A lone isoleucine stood out at this site, a greasy side chain on a strand surrounded by mostly charged and polar residues. It belonged to the target, an Amphi-Trp domain-containing protein from Halobacteria, and the binder was a nanobody.

The target sequence was: MTTRIERSFRGISERLVVRYLTNLGGERIAKDTVEGEDWTATFSSETVAIGPSLTLTEVTIVFEEEGESEGKDEGESGETNSDTDDSLESLVDKFAQKAMRAGG

The starting nanobody was: QVKLQQSGGGLVQPGGSLRLSCAASESLSSRNIMGWYRQAPGNQRELVATIDSDGDPFYADSVKGRFTISRDNAKNTVYLQMNNLEPGDTAVYYCNLHERFEYAPSTRYWGQGTQVTVSS

Structure prediction before any mutation:
């Protein structure tokens, strides 16, 4: 089954990406990484020239499910795994909805 | 299975300095993030600083300019230099490792924690 999803969005900034992912339950844990309870999102951006003096930012995000640790992973996130939060596709759809409205 | 060995910590006066270390027991994946979280009594665990495998650091706003994170990839060890410590920095500090793999889900590991106490 799908444990990794990659999407690209134009016309938004990394700051907005972090804001949207934080609103979806994430916390920024590195310059390019936001971590949710059962997911991780890693993002990068590129400036794309679309004309002589015109550029857009394209942000690429890799969403990944967090795997089971070989150590203990019980008792910490038991109340936080709702059915809607367990689906990586659902997370990506919610994010994309926000990103499409913001960037056009 | 990776184990994280923490060292450092202790009691210090306000304005003082401490250095924390955390060593991973094995070689790490090429894409990993190591760092420190802290938890004071009655509070949630919060991020302090992280550093990725390329050496790019990330800091919580509350510690910017006072704390410096660094790593030695040859030793799989991360260091946190804590300067100008304040009573609000008092907490148990936990080392964290987030490993990513190309064809497997990511994994997270936690150290056992070390107490840092800033008291006059």
């Amino acid at each position: 089954m799908t444990t990794r999803i990659e999407r690209s969005f134009r016309g938004i900034s990394e700051r907005l990406v972090v804001r949207y992912l934080t609103n979806l339950g994430g916390e920024r844990i590195a310059k390019d990484t936001v971590e949710g309870e059962d997911w991780t999102a890693t993002f990068s951006s590129e400036t794309v020239a679309i004309g002589p003096s015109l550029t857009l930012t394209e942000v690429t995000i890799v969403f990944e499910e967090e795997g089971e640790s070989e150590g203990k992973d019980e008792g910490e996130s038991g109340e936080t795994n709702s059915d809607t939060d367990d689906s990586l596709e659902s997370l990506v759809d919610k994010f994309a909805q926000k990103a499409m409205r913001a960037g056009g | 299975q990776v184990k994280l060995q923490q060292s450092g910590g202790g009691l210090v006066q306000p304005g003082g300095s401490l250095r924390l270390s955390c060593a991973a027991s094995e070689s790490l994946s090429s894409r990993n993030i190591m760092g420190w979280y802290r938890q004071a009594p009655g509070n949630q665990r919060e991020l302090v600083a992280t550093i990725d495998s390329d050496g790019d650091p990330f800091y919580a706003d509350s510690v910017k300019g006072r704390f410096t994170i660094s790593r030695d990839n040859a030793k799989n060890t991360v260091y946190l230099q804590m300067n100008n410590l304040e009573p609000g920095d008092t907490a148990v500090y936990y080392c964290n490792l987030h490993e990513r793999f190309e064809y497997a889900p990511s994994t997270r590991y936690w150290g056992q924690g070390t107490q840092v106490t800033v008291s006059s």

Every structure and outcome here was computed, so binding means a model's estimate for the interface, never a measurement. Numbering runs sequentially along each chain rather than by an antibody scheme.

That isoleucine was the target's I29, and the binder's I33, L47, T50 and F58 gathered around it. CDR3 faced the target's T40 and T42 and the acidic E35, E64 and E66. Each candidate was made from, and compared with, the best design so far, called the template.

## Position 50

T50E reduced predicted binding, and the starting design remained the template. The binder's T50, in CDR2, had rested against the target's I29 and hydrogen-bonded to its backbone. With glutamate, the model could not place the binder reliably. A longer, charged side chain probably fitted poorly where a compact hydroxyl had reached the strand.

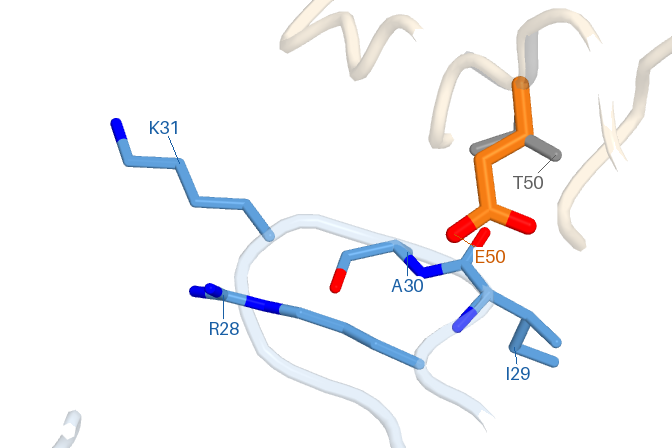
T50E overlaid on the template's pose near target R28, I29, A30 and K31, with the old side chain gray, the new one orange and target residues blue. Each close-up shows one of several predicted models, with close polar atoms joined by dashes; only those that persist from model to model count as bonds in the text.

## Positions 58 and 98

F58Y+H98F brought a predicted gain and became the template. In CDR2, Y58 kept phenylalanine's packing on the target's R28 and A30, though not on I29. In CDR3, F98 still lay against the target's T40 but lacked histidine's hydrogen bond to E66. The pose shifted, and the binder's S106 lost its backbone bond to the target's G67. These lost contacts did not explain the gain, and neither change could be credited alone.

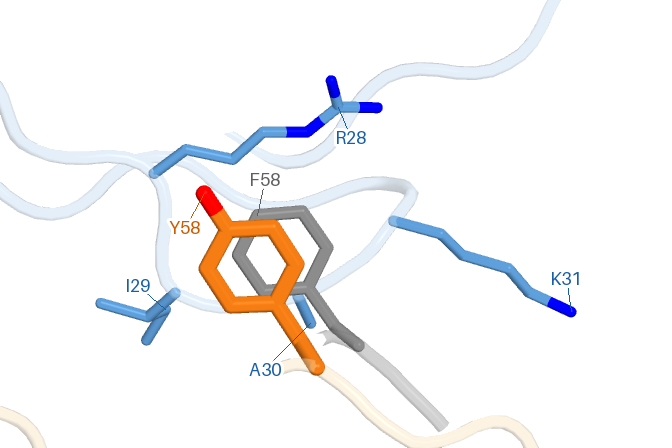
F58Y beside target R28, I29, A30 and K31.

## Position 33

I33N underperformed badly in silico. The binder's I33, in CDR1, had nestled against the target's A30 and T33, whereas asparagine left no dependable pose. An amide is similar in size but polar, so it probably made a poor partner for their methyl groups.

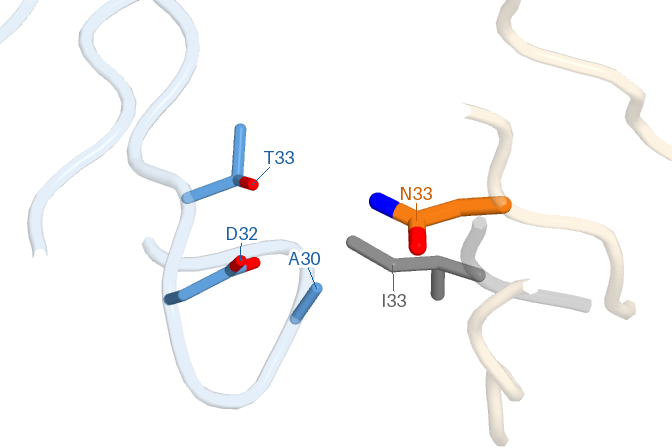
I33N near target A30, D32 and T33.

## Positions 50 and 100

With T50Y+R100V, predicted binding was sharply reduced. The binder's T50 had hydrogen-bonded to the backbone of the target's I29, and its R100, in CDR3, to T42. The candidate's placement was too uncertain to read new contacts. Tyrosine may have crowded the strand, and valine's side chain cannot hydrogen-bond, so either could have been responsible.

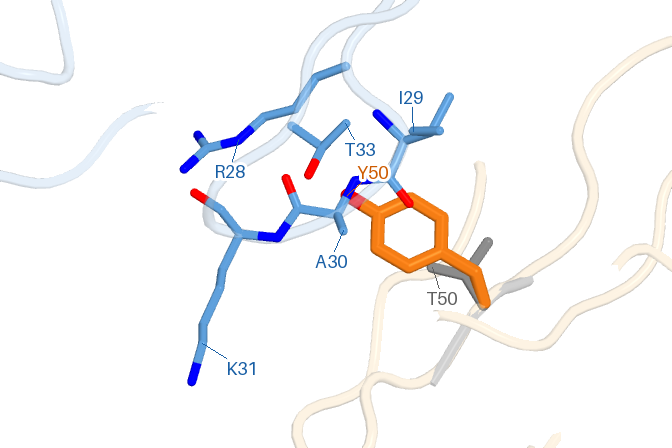
T50Y superimposed on the template's pose, with target R28, I29, A30, K31 and T33.

## Positions 98, 100 and 101

F98L+R100K+F101H produced a large predicted gain and took over as the template. In a shifted pose, the binder's L98 packed against the target's E66, where F98 had met T40. K100 kept arginine's hydrogen bond to T42 and added a salt bridge to E64, which H101 only grazed; F101 had made no lasting contact.

Further along CDR3, P105 settled against the target's E65 and E66, and S106 formed a backbone-to-backbone hydrogen bond with E65. The loop seemed to fit this acidic stretch better as a whole, although no single change was isolated.

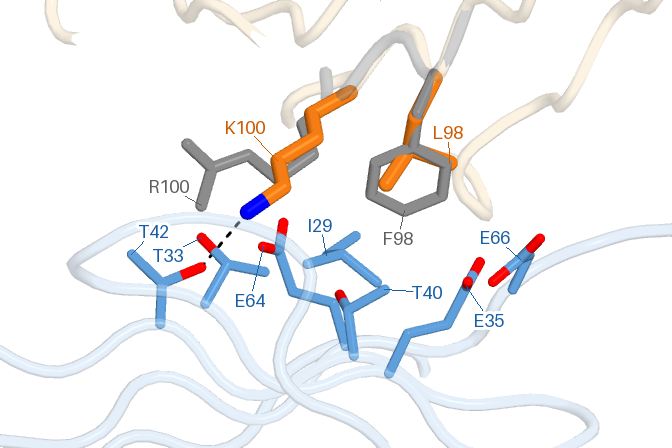
R100K and F98L, with the old binder laid onto the new pose, near target T40, T42, E64 and E66.

## Positions 32 and 98

N32S+L98F led to a large predicted loss. Neither residue at binder position 32, in CDR1, held onto the target. F98 touched the target's I29 and T40 as well as leucine's partner, E66, while the binder's P105 moved from E66 to G67. Phenylalanine had been part of an earlier gain, so its bulk may have suited only the earlier loop arrangement, or serine may have disturbed CDR1.

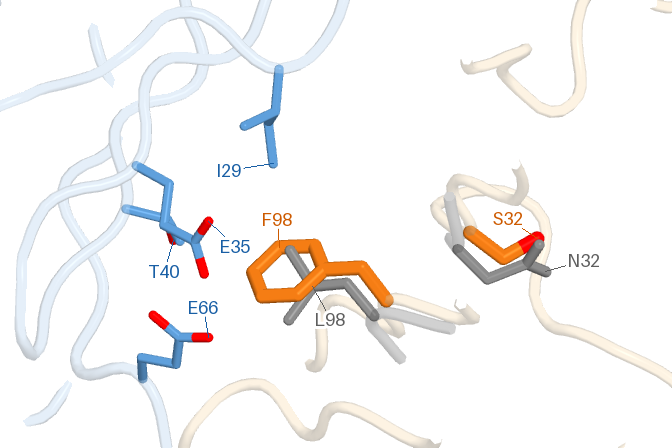
L98F and N32S, with target I29, E35, T40 and E66.

## Positions 102, 105 and 108

E102Y+P105R+R108T left predicted binding essentially unchanged, and the template stayed. Binder position 102 made no stable contact either way. T108 gave up arginine's salt bridges to the target's E35 and E66, but hydrogen-bonded to E66, touched S69 and kept the backbone bond to E70. Meanwhile R105 retained proline's packing, reached G67 and formed a salt bridge with E65. The positive charge gained there may have offset the one removed.

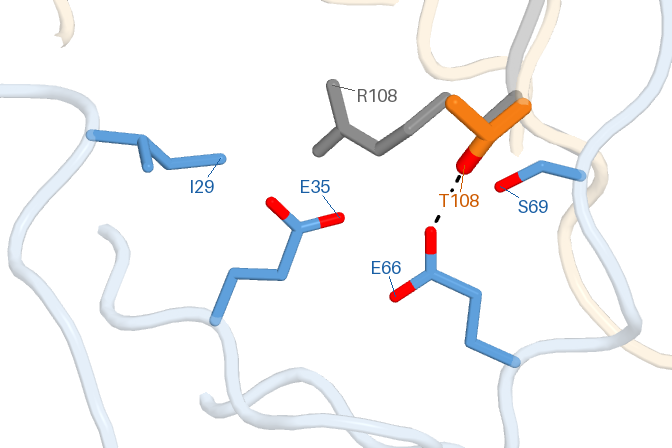
R108T among target I29, E35, E66 and S69.

## Positions 56 and 108

D56W+R108Q underperformed the template in silico. In CDR2, D56 had brushed the target's K31, but tryptophan found no regular partner. Q108 lay against the target's E66 and hydrogen-bonded to it, without arginine's salt bridges or backbone bond to E70. The pose moved: the binder's K100 lost T42, its R31 switched from E64 to D32, and its Y37 met E35. Removing a positive charge without replacement plausibly hurt, though tryptophan may have contributed.

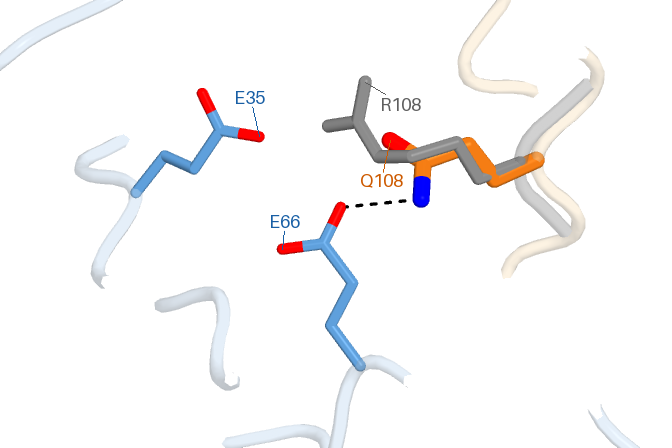
R108Q by target E35 and E66, with the old binder laid onto the new pose.

## Position 33, threonine

Predicted binding was greatly reduced by I33T. The binder's isoleucine had leaned on the target's T33, and its replacement made no consistent contact. Threonine branches like isoleucine but is shorter and more polar, which suggested that branching alone was insufficient.

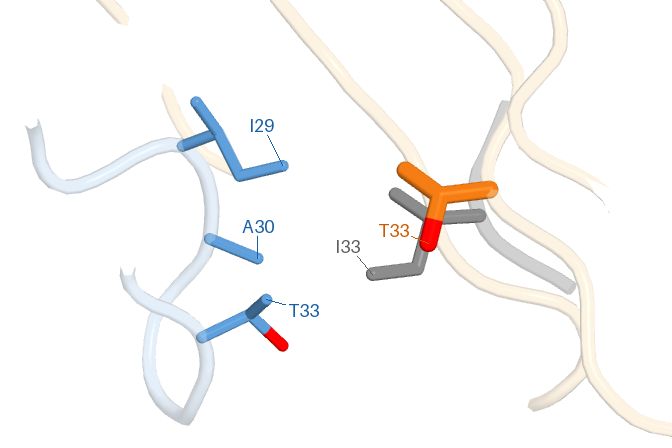
I33T near target I29, A30 and T33.

## Positions 31, 58 and 100

R31S+Y58M+K100R performed about as well as the template in silico and was not kept. The binder's M58 covered the target's R28, I29 and A30 just as tyrosine had, suggesting that a flexible nonpolar chain could serve there. S31 and R100 both lacked their predecessors' salt bridges to the target's E64. Instead, R100 paired with D32, hydrogen-bonded to T33 and packed on T42.

As the pose shifted, the binder's P105 left E65 and E66, its Y37 reached E35, and its D52 moved away from the like-charged D32. These exchanges apparently balanced out.

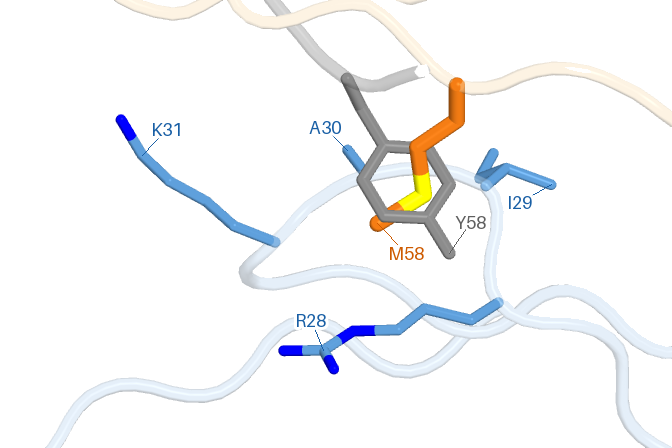
Y58M against target R28, I29, A30 and K31.

## Positions 58, 98 and 101

A large predicted loss followed Y58D+L98N+H101S, with no trustworthy pose. The binder's Y58 had covered the target's R28, I29 and A30, L98 had rested on E66, and H101 had scarcely reached E64. Swapping packing side chains for small polar ones likely removed useful surface, but their separate effects were unknown.

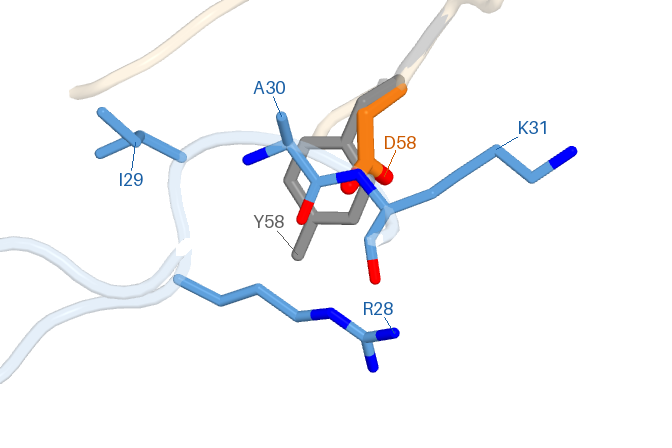
Y58D overlaid on the template's pose beside target R28, I29, A30 and K31.

## Positions 53, 57 and 104

S53G+P57A+A104G made no clear difference to predicted binding, so the template stood. Of these binder residues, only P57 had even skimmed the target, at K31, and no replacement engaged it. The pose adjusted, trading the binder's R31 salt bridge to E64 for contacts of I33 with I29 and Y37 with E35. These peripheral side chains seemed to contribute little.

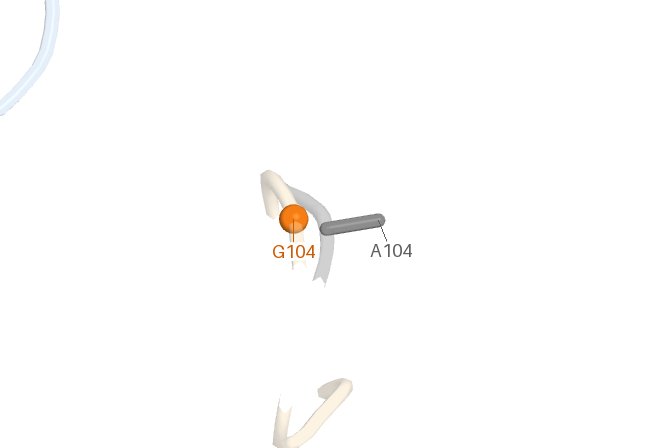
A104G, with the old binder laid onto the new pose and no target residue close enough to draw.

## Position 33, alanine

I33A fell far short of the template in silico. The binder's I33 had pressed on the target's T33, and with alanine no convincing pose emerged. Alanine is nonpolar but tiny, so together with asparagine and threonine it implied that this position needed both bulk and hydrophobicity.

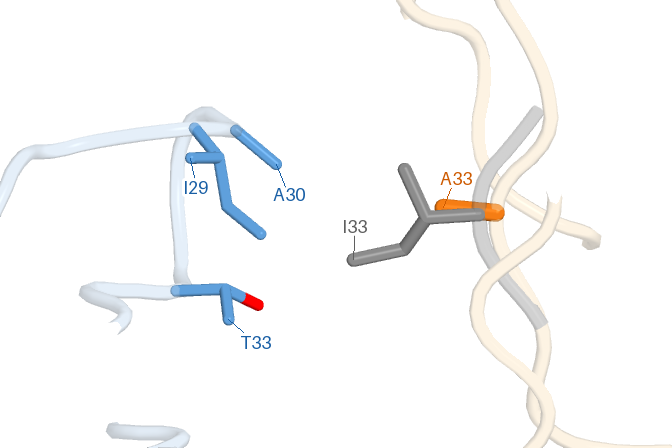
I33A near target I29, A30 and T33.

## Position 52

D52N improved predicted binding and became the template. The binder's D52, in CDR2, had sat close to the target's D32, one negative charge facing another. Asparagine, nearly the same shape but neutral, hydrogen-bonded to D32, probably turning repulsion into attraction. The binder's D56 also gained packing and a salt bridge with the target's K31, although its R31 now approached the like-charged R4.

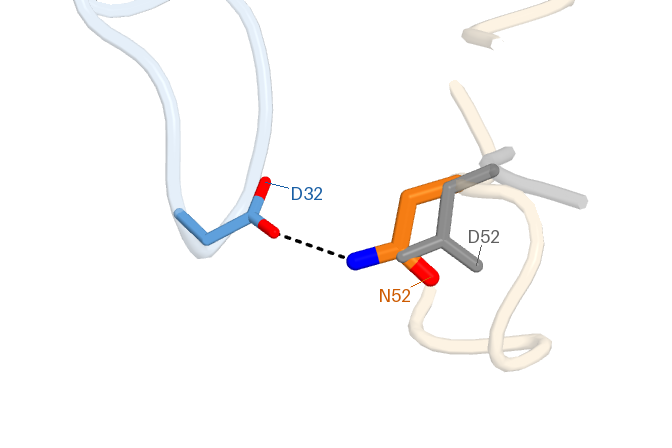
D52N next to target D32.

## Positions 99 and 104

Predicted binding was effectively unchanged with E99Q+A104R, which was set aside. Binder position 99 had no persistent contact before or after, and arginine at 104, like alanine, only grazed the target's T3. Making CDR3 more positive seemed to achieve little without an acidic partner in reach.

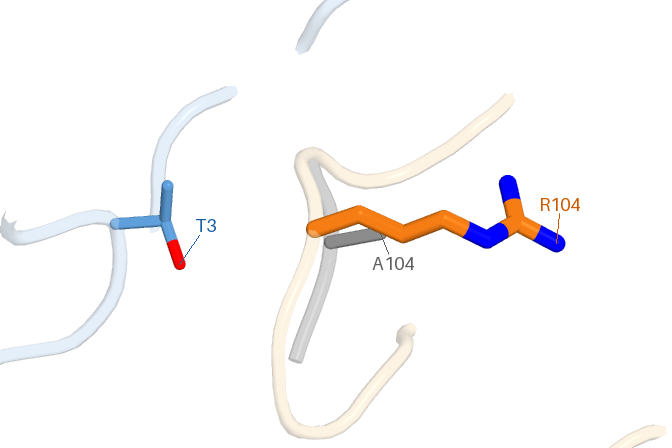
A104R near target T3.

## Positions 50, 56 and 106

T50K+D56P+S106R gave a large predicted loss, and the model could not settle on a pose. The binder's T50 had bonded to the backbone of the target's I29, D56 had paired with K31, and S106 had made backbone bonds to E65 and G67. Any of the changes could have mattered, but lysine, like glutamate and tyrosine, was probably too large for position 50.

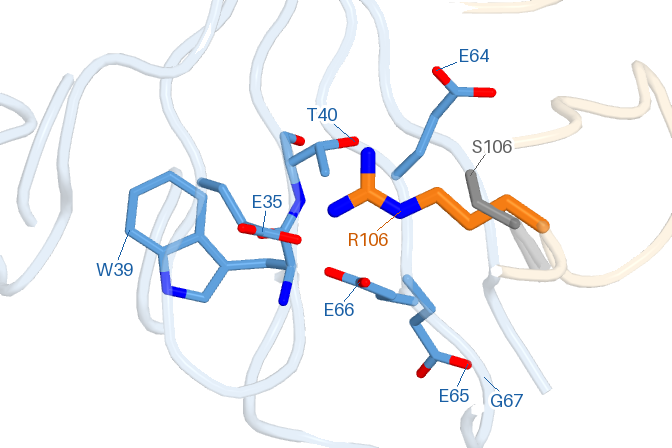
S106R overlaid on the template's pose, near target E35, E64, E65, E66 and G67.

## What the target wanted

The best design overall came from D52N and differed from the start by D52N+F58Y+H98L+R100K+F101H. It far outperformed the start in silico, though its modelled interface was only moderately confident.

Its sequence was: QVKLQQSGGGLVQPGGSLRLSCAASESLSSRNIMGWYRQAPGNQRELVATINSDGDPYYADSVKGRFTISRDNAKNTVYLQMNNLEPGDTAVYYCNLLEKHEYAPSTRYWGQGTQVTVSS

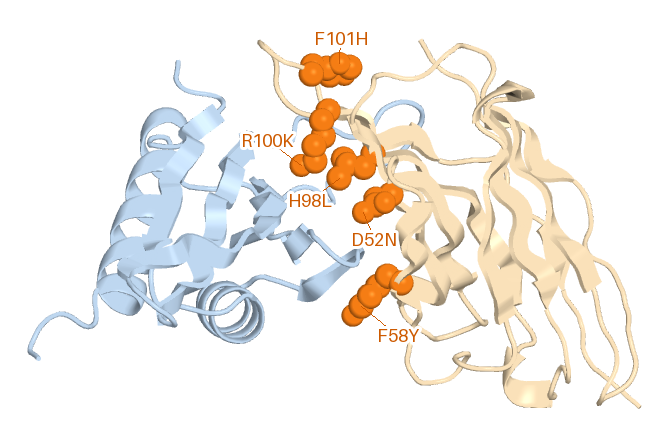
The whole final complex, with the target pale blue, the binder pale orange and side chains that differ from the start as orange spheres.

Around the target's I29, A30 and T33, the predictions favored isoleucine at binder position 33 and a broad, largely nonpolar side chain at 58, such as tyrosine or perhaps methionine, with L47 alongside. They favored compact threonine at 50 to reach the strand's backbone, and neutral asparagine at 52 facing the target's D32.

Toward the target's E35, E64 and E66, they favored positive charges able to form salt bridges, supplied by the binder's K100 and R108. L98, P105 and the backbone of S106 fitted the stretch from E65 to G67. This CDR3 evidence came from combined changes, so it supported the arrangement more firmly than any one residue.

The predictions argued against small or polar residues at binder position 33, long or bulky ones at 50, and a negative charge beside the target's D32.